How do you bind a surface where greasy side chains sit right beside carboxylates? A binder has to cover the first without leaving the second stripped of water and short of partners. That is the problem posed by a patch of strands and loops on fibrillin from Sphingomonadales.

Here is the target: MADVAALKVELISVASQTDNGFEAGGAAVDRIKVLSAALESANPTPDPAQQAEMLRGRWQLLYSSFGLERETTLARLSFNVLPKIGVRVNSVWQEVQPERALYDNIVECEEGPVIVEGRYAAQSGSRLGVEFYRAFSVLGMDHYDGAIDNGKIPSLHSDVTFLDRDFRLNRGGFGNLYVLQLIDRSPSVWSRDL

And here is our starting antibody Fv: VH: EVQLLESGGGLVQPGGSLRLSCAASGFDIDDYMMAWVRQAPGKGLEWVSRISAFTDKKHYADSVKGRFTISRDNSKNTLYLQMNSLRAEDTAVYYCAGFGYVDVKKKGKKKKVLVGHWGQGTLVTVSS VL: DIQMTQSPSSLSASVGDRVTITCRASQSVYNYLAWYQQKPGKAPKLLIYKTSILQTGVPSRFSGSGSGTEFSLTISGLQPDDFATYYCQQYFSKKWTFGQGTKVEIK

Predicted starting complex, target first:
Amino acid sequence: MADVAALKVELISVASQTDNGFEAGGAAVDRIKVLSAALESANPTPDPAQQAEMLRGRWQLLYSSFGLERETTLARLSFNVLPKIGVRVNSVWQEVQPERALYDNIVECEEGPVIVEGRYAAQSGSRLGVEFYRAFSVLGMDHYDGAIDNGKIPSLHSDVTFLDRDFRLNRGGFGNLYVLQLIDRSPSVWSRDL
Amino acid sequence: EVQLLESGGGLVQPGGSLRLSCAASGFDIDDYMMAWVRQAPGKGLEWVSRISAFTDKKHYADSVKGRFTISRDNSKNTLYLQMNSLRAEDTAVYYCAGFGYVDVKKKGKKKKVLVGHWGQGTLVTVSS
Amino acid sequence: DIQMTQSPSSLSASVGDRVTITCRASQSVYNYLAWYQQKPGKAPKLLIYKTSILQTGVPSRFSGSGSGTEFSLTISGLQPDDFATYYCQQYFSKKWTFGQGTKVEIK
């Protein structure tokens, strides 16, 4: 019987060393696959997509199997609604606000943040349906924003396959793995009047 | 060498109009976010308006919205502020500012550094 | 609009002193805060952007810190050239706002 705590500690360690997946060698990728599968089979939380209090908060992305590009553009980060301006990605985090059904991705770039605003709904015990509707960025004291037309992007989902009080695994389309660690659950002070 | 030079200030009666200019040299104005910031005599800084580098999207302080228009002419490398329906409380020194990233190399790494350029200001006095 | 409140309004200090100016935002501006120095009759000068990044040519005795709603500018070892008025400014919002200013005077 696998020790869930030990598997989780090892997965966090391996995933954290990949720099969001940018620096993942083949051995690290293989180990992450093994550890994540073991954890998913031992998920301690039934119906994780419906666990609003456990999903609440700010979550640090440790690893994505469909990785972000280190050097990219606002356009590529925003479903093409922001201009083709070059940026360097430092980290990614996510804010989930169940009471407002909000699901925001925040890409911290050297030049400033790119925030992709979304809504979510539990479609099953494990599946979140996600719909992004706006992106914005603060770049060099400049402000860019654009509305995302969901008729022009694929339907998105994110399956919560492991969930505990401070850690989760999600899988998107084609089985893409996301490894996330809780930062905190404090109330959001972020204003959408930007 | 980078320079921003404001002109067009002066004395005007309430309800009057003025057009401020800000001639830029040493950089291309269309690559920078450009702004107007004013300072009433003896008071602090107040943002007036800005225009985005790539989208030309314009933003205004509530106190000037509907009366002031920011624009730029890239062929003349010049920023403008058209001020209509002027009021006594618009009396201030008006500064032109531009902000953008420049590439530098530090320890062999490519890095972007934000720079801010300011003009010396032009005085607008609105008095009857 | 996001209100920026500086403290103190003014202070008197001697050369060599350590001074700290604070800036409070009415809502989170994350790290998108700048500090400016302005001397009488001159345009403002950008000192610090993104809370803590010094502009080229700014002496290392200047430092910035904070996040969210609370920020500080510290001058360690005040020099004669540092007697000026200092402004914080948030640029997270489409509508910029400045603090009301802090005048640093010679004691």

The structures and binding effects you will hear about may be plausible, but all are computed and none is measured. Binder residues carry H: or L: for the heavy or light chain, and target residues have no prefix. Numbering runs sequentially along each chain, following no antibody scheme. Each round modifies the best design so far, which I call the template.

We begin with H:Y101F/H:L114A/L:K50H. H:Tyr101 lies against Glu111 and Gly140 and hydrogen-bonds to the Glu111 backbone, H:Leu114 covers Gly140 and Met141, and L:Lys50 grazes Gly112. With these substitutions, predicted affinity holds steady. The phenylalanine loses the hydrogen bond but reaches Leu139, the other two new residues make no lasting contact, and L:Leu46 now meets Met141. Gains and losses may cancel, and we keep the template.

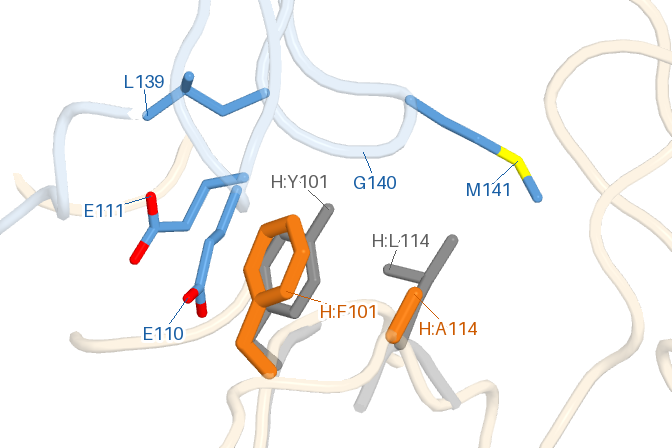
H:Y101F/H:L114A near Glu111, Leu139, Gly140 and Met141, with old side chains in gray, new ones in orange and target residues in blue. Only one of the repeated predictions is pictured each time, with dashes for its possible hydrogen bonds; a bond that most other predictions lack is treated as absent in the text.

Next is H:S52L, at a CDR-H2 serine that hydrogen-bonds to Asp142. With this change, affinity is expected to decrease sharply. No reliable bound structure emerges, so I can only infer that leucine, bulky and unable to donate that bond, suits the carboxylate poorly. The serine stays.

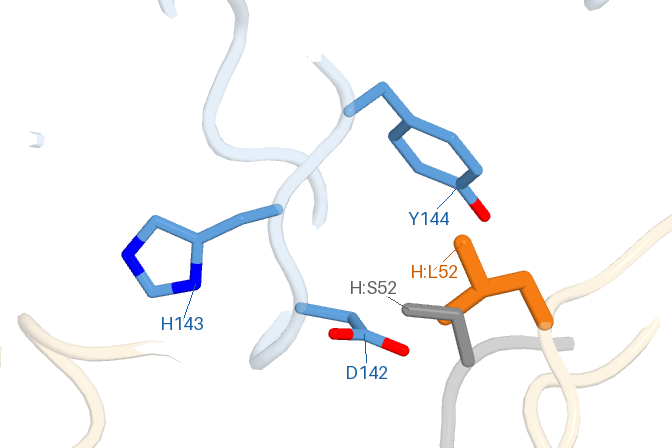
H:S52L beside Asp142, His143 and Tyr144.

Round three, H:Y101L, returns to the CDR-H3 tyrosine on Glu111 and Gly140. For this variant, the modelled strength of binding grows. Leucine keeps both neighbours and adds Leu139, so the tyrosine's hydrogen bond looks dispensable. Phenylalanine reached the same residues; perhaps leucine fits better, or the accompanying substitutions masked a benefit. H:Leu101 enters the template.

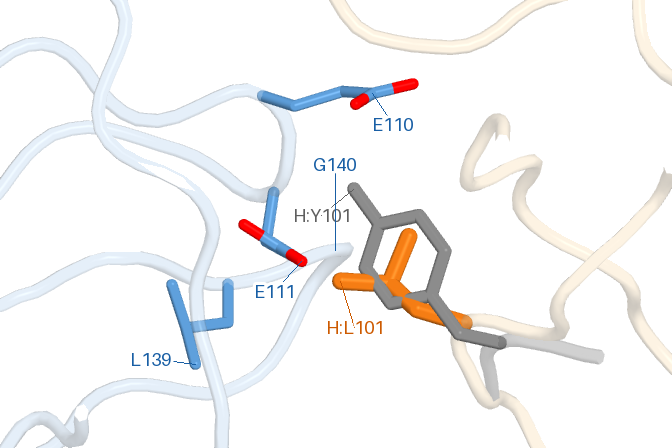
H:Y101L among Glu110, Glu111, Leu139 and Gly140.

Now take H:S52G/H:F99W/L:Y91V. The serine bonds to Asp142, both aromatic rings rest on Met141, and the backbone of L:Tyr91 bonds to His143. This variant is predicted to bind much less strongly, and we drop it. The Met141 contacts and the His143 bond survive, but glycine hardly reaches Asp142, and H:Lys112 loses a backbone bond to Glu110. The missing serine hydroxyl is one suspect, though reshaping the packing around Met141 could matter too.

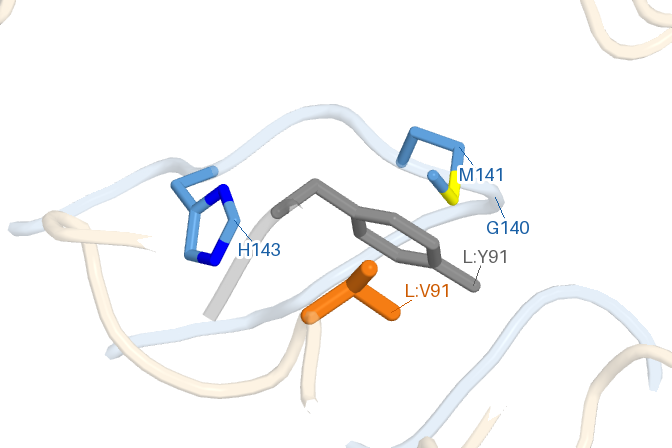
L:Y91V next to Gly140, Met141 and His143.

Round five is H:S52A/H:L101N/L:Y49W/L:Q89T. Besides the serine on Asp142, it replaces the leucine on Glu111, Leu139 and Gly140, and two light-chain residues that skim Met141. The variant is computed to be a far weaker binder than the template, which stands. Alanine cannot hydrogen-bond through its side chain, and asparagine retains only Glu111. L:Trp49, in the framework, finds Gly140, while L:Thr89 has no stable contact. Losing a polar partner and nonpolar cover together plausibly explains the drop.

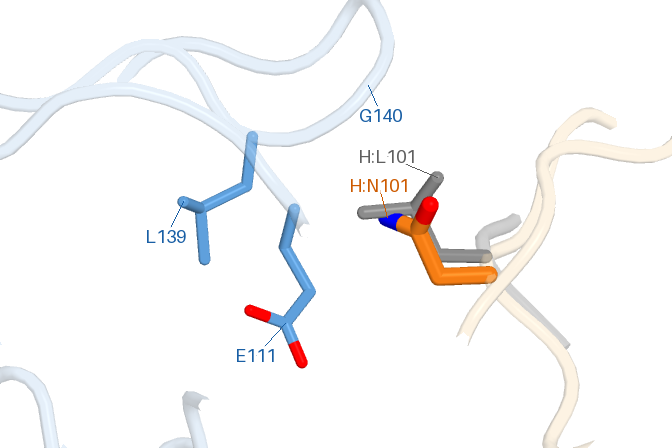
H:L101N with Glu111, Leu139 and Gly140.

What about H:F54H, where a CDR-H2 phenylalanine leans on Ile85? With the binder so modified, its predicted affinity stays about level. Histidine leans on Ile85 too, which suggests that this spot tolerates a more polar ring. The template is unchanged.

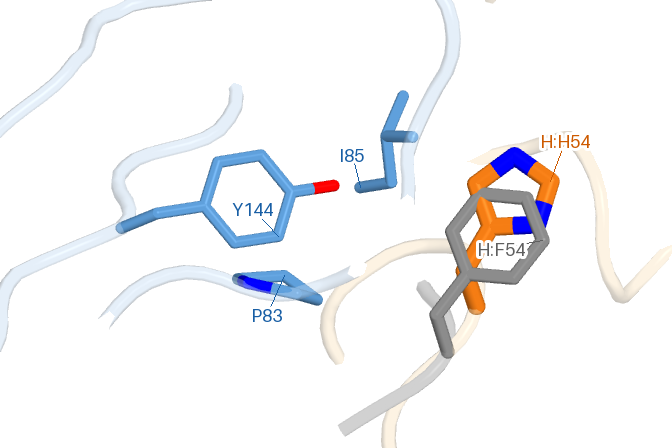
H:F54H near Pro83, Ile85 and Tyr144.

On the light chain, we try L:Y30H/L:K50R/L:F92P. L:Tyr30 touches Trp190 and Ser191, L:Lys50 brushes Pro113, and L:Phe92 touches Ser191 and Leu194 while its backbone bonds to His143. Here affinity is expected to stay put. Histidine sits on Val189 and Trp190, arginine remains peripheral, and proline keeps Leu194 but loses the His143 bond. This edge of the interface seems forgiving, but nothing is carried forward.

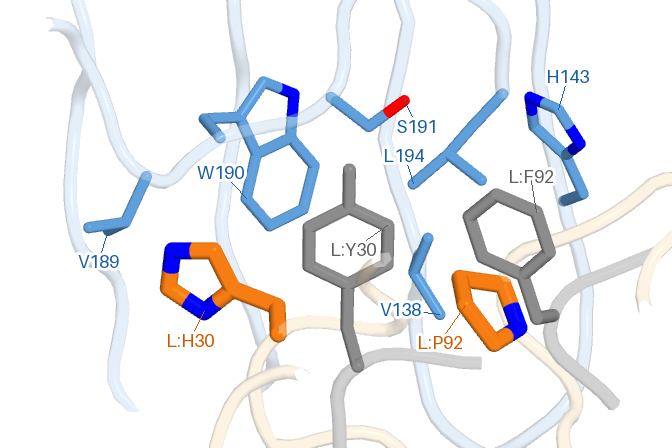
L:Y30H/L:F92P with His143, Val189, Trp190, Ser191 and Leu194.

Round eight brings H:S52D/H:A53S/H:F54S/L:F92L. The H:Ser52 side chain and H:Ala53 backbone both bond to Asp142, H:Phe54 meets Ile85, and L:Phe92 contacts His143, Ser191 and Leu194. For this variant, the computed strength of binding persists, and so does our template. The aspartate puts a like charge near Asp142, but H:Ser53 supplies a new hydrogen bond to that carboxylate, which may compensate. Meanwhile H:Ser54 bonds to Tyr144, and L:Leu92 keeps the His143 bond and meets Trp190.

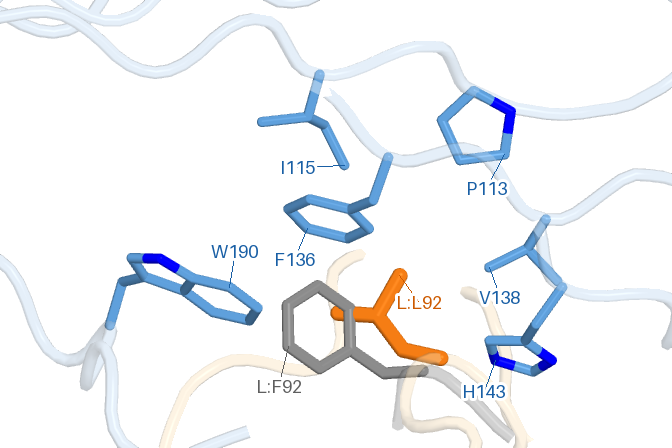
L:F92L near Phe136, Val138, His143 and Trp190, with the old binder laid onto the new pose.

Then comes H:K107G/H:K111R/H:K112R/L:F92I. In CDR-H3, H:Lys107 has no regular partner, H:Lys111 grazes Glu110, and H:Lys112 engages Glu110 and Glu111; L:Phe92 sits as before. The variant is predicted to bind about as strongly. The arginines form salt bridges with Glu110 and Glu111, and isoleucine retains His143 and Leu194. Exposed salt bridges often earn little, and H:Arg111 also approaches the target's Arg88, which may offset any gain. We keep the template.

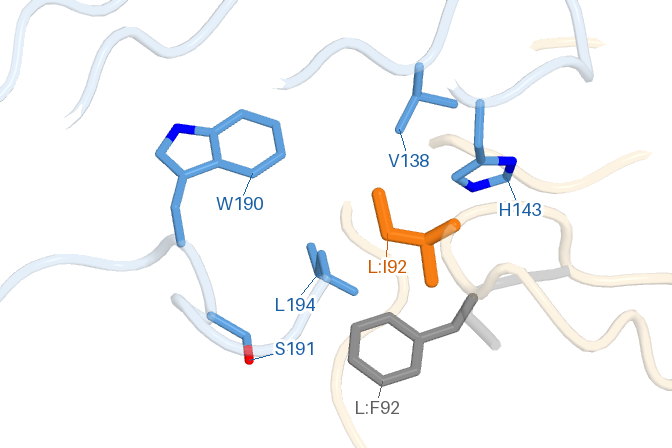
L:F92I with His143, Trp190, Ser191 and Leu194.

Round ten is H:A53W/L:Y32N/L:K94L. The alanine's backbone bonds to Asp142, the tyrosine covers Val138 and Leu194, and the lysine pairs with Asp145. This variant is modelled as a stronger binder than the template, and replaces it. Tryptophan keeps the backbone bond and adds Ile85, asparagine retains Val138, and leucine trades the salt bridge for contact with His143. Elsewhere, H:Phe54 gains Pro83 and Tyr144, L:Gln27 bonds to Ser191, and L:Tyr30 leaves Trp190 and Ser191. Extra nonpolar burial around CDR-H2 is a reasonable explanation, though we cannot credit any one substitution.

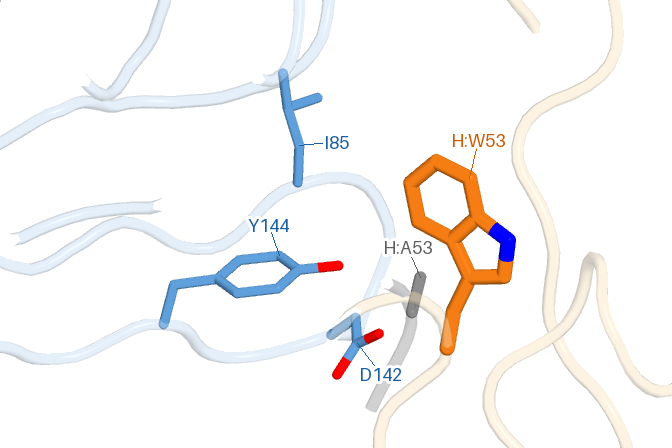
H:A53W beside Ile85, Asp142 and Tyr144.

In CDR-L1, consider L:Q27V/L:S28L/L:Y30E. The glutamine bonds to Ser191, the serine skims Val189, and the tyrosine now lies against Trp93, Pro113 and Glu108, hydrogen-bonding to that glutamate. Through these substitutions, predicted affinity falls steeply. Leucine picks up Val189 and Leu194, but both hydrogen bonds vanish, and L:Glu30 touches only Leu194. A carboxylate is probably a poor replacement for a ring beside Glu108. We set this variant aside.

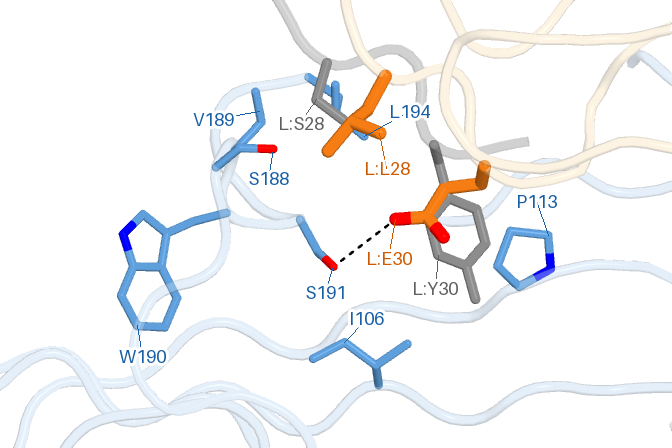
L:S28L/L:Y30E with Pro113, Val189, Trp190 and Leu194.

Round twelve, H:M33L, changes a CDR-H1 methionine that spans Met141 and Asp142. In this case, affinity is expected to remain about the same. Leucine touches only Asp142, and perhaps the other residues around Met141 cover it well enough. The methionine stays.

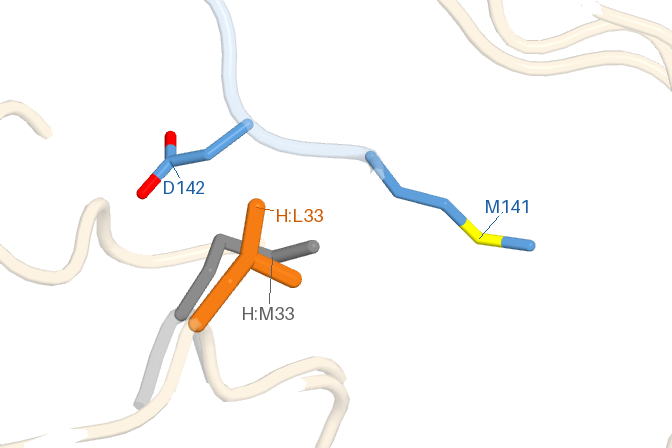
H:M33L next to Met141 and Asp142.

We turn to H:F54L/H:T55I/L:S28P/L:L94K. H:Phe54 contacts Pro83, Ile85 and Tyr144, H:Thr55 meets Tyr144, L:Ser28 just reaches Val189, and L:Leu94 rests on His143. For this variant, predicted binding grows stronger, and all four substitutions enter the template. Leucine keeps Ile85, isoleucine keeps Tyr144, and the restored lysine touches His143 and regains its salt bridge with Asp145. Proline settles against Val189 and Trp190, and the CDR-L1 backbone now bonds to Val189 and Ser191, although L:Gln27 loses its own bond. Proline may steady that loop, but the salt bridge or the heavy-chain changes could contribute as well.

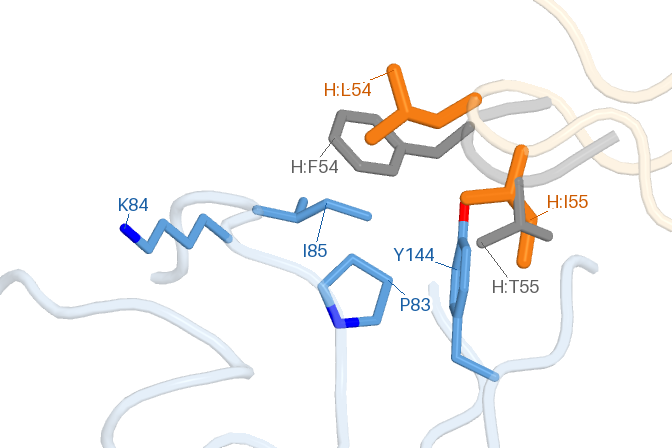
H:F54L/H:T55I near Pro83, Lys84, Ile85 and Tyr144.

Now L:Y91R replaces the CDR-L3 tyrosine that covers Val138 and Met141 and bonds through its backbone to His143. The variant is predicted to bind far less strongly. There is no dependable pose to inspect, but burying a charge against valine and methionine is likely to be costly. We retain the tyrosine.

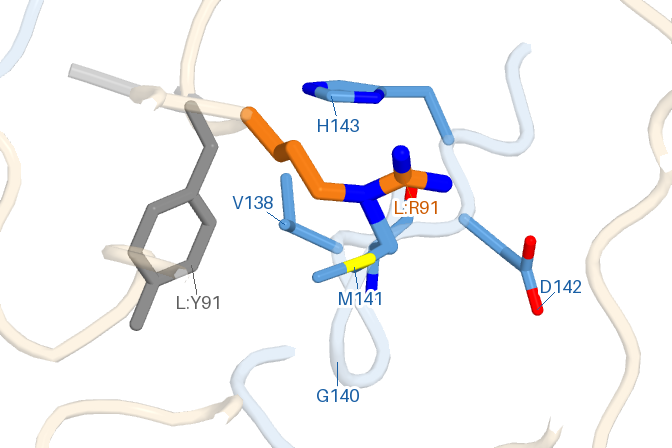
L:Y91R with Val138, Met141, Asp142 and His143.

Round fifteen is L:K50M, at a CDR-L2 lysine that only brushes Cys109 and Glu110. In computed binding, this variant is much like the template, which we keep. Methionine finds no steady partner, and L:Tyr30 loses Trp93. Position 50 of the light chain probably lies too far out to matter much.

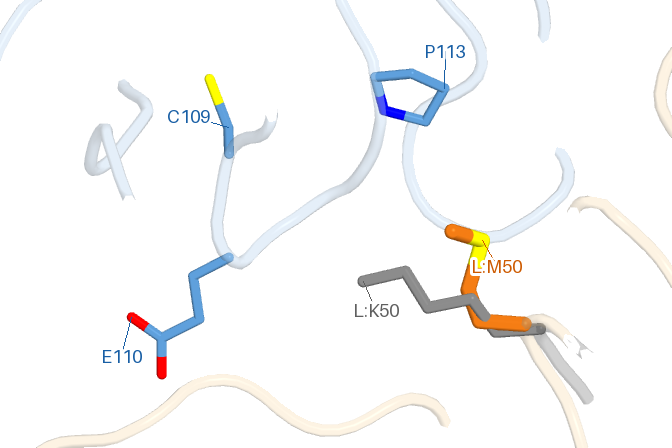
L:K50M near Cys109, Glu110 and Pro113.

The best design, then, comes from round thirteen. It carries H:A53W/H:F54L/H:T55I/H:Y101L/L:S28P/L:Y32N and is predicted to bind far better than the start, with a confidently modelled interface.

Here is its sequence: VH: EVQLLESGGGLVQPGGSLRLSCAASGFDIDDYMMAWVRQAPGKGLEWVSRISWLIDKKHYADSVKGRFTISRDNSKNTLYLQMNSLRAEDTAVYYCAGFGLVDVKKKGKKKKVLVGHWGQGTLVTVSS VL: DIQMTQSPSSLSASVGDRVTITCRASQPVYNNLAWYQQKPGKAPKLLIYKTSILQTGVPSRFSGSGSGTEFSLTISGLQPDDFATYYCQQYFSKKWTFGQGTKVEIK

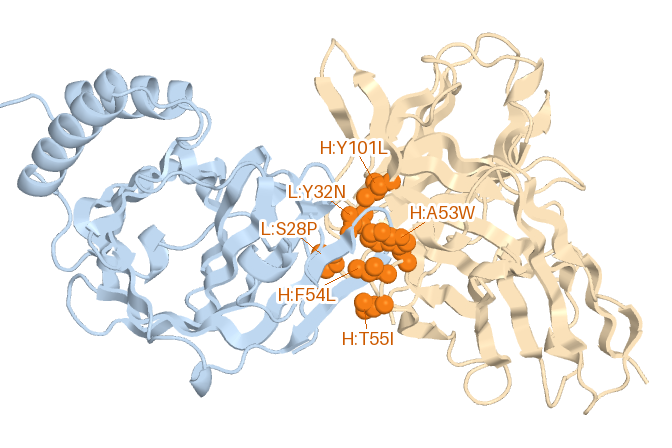
The whole final complex, with the target in pale blue, the binder in pale orange and side chains that differ from the start as orange spheres.

So what does this target want? The predictions favor nonpolar cover from Val138 to Met141, supplied by the rings of H:Phe99, L:Tyr91 and L:Trp96 together with H:Met33, H:Leu114 and H:Leu101, the only substitution to help when tried alone. Next door, they favor polar partners for Asp142: the charge of H:Arg50, the small hydroxyl of H:Ser52 and the backbone of H:Trp53.

Around that core, the favored design puts hydrophobic side chains at heavy positions 53 to 55 against Ile85 and Tyr144, L:Pro28 and L:Tyr30 along the loop bearing Trp190, and L:Lys94 by Asp145, though the evidence there comes mostly from combined substitutions. Extra salt bridges at the rim bring no predicted gain. The models suggest avoiding a charge at light position 91, a CDR-L1 rewrite that puts an acid at position 30, and any loss of the H:Ser52 hydroxyl that leaves Asp142 without a replacement donor.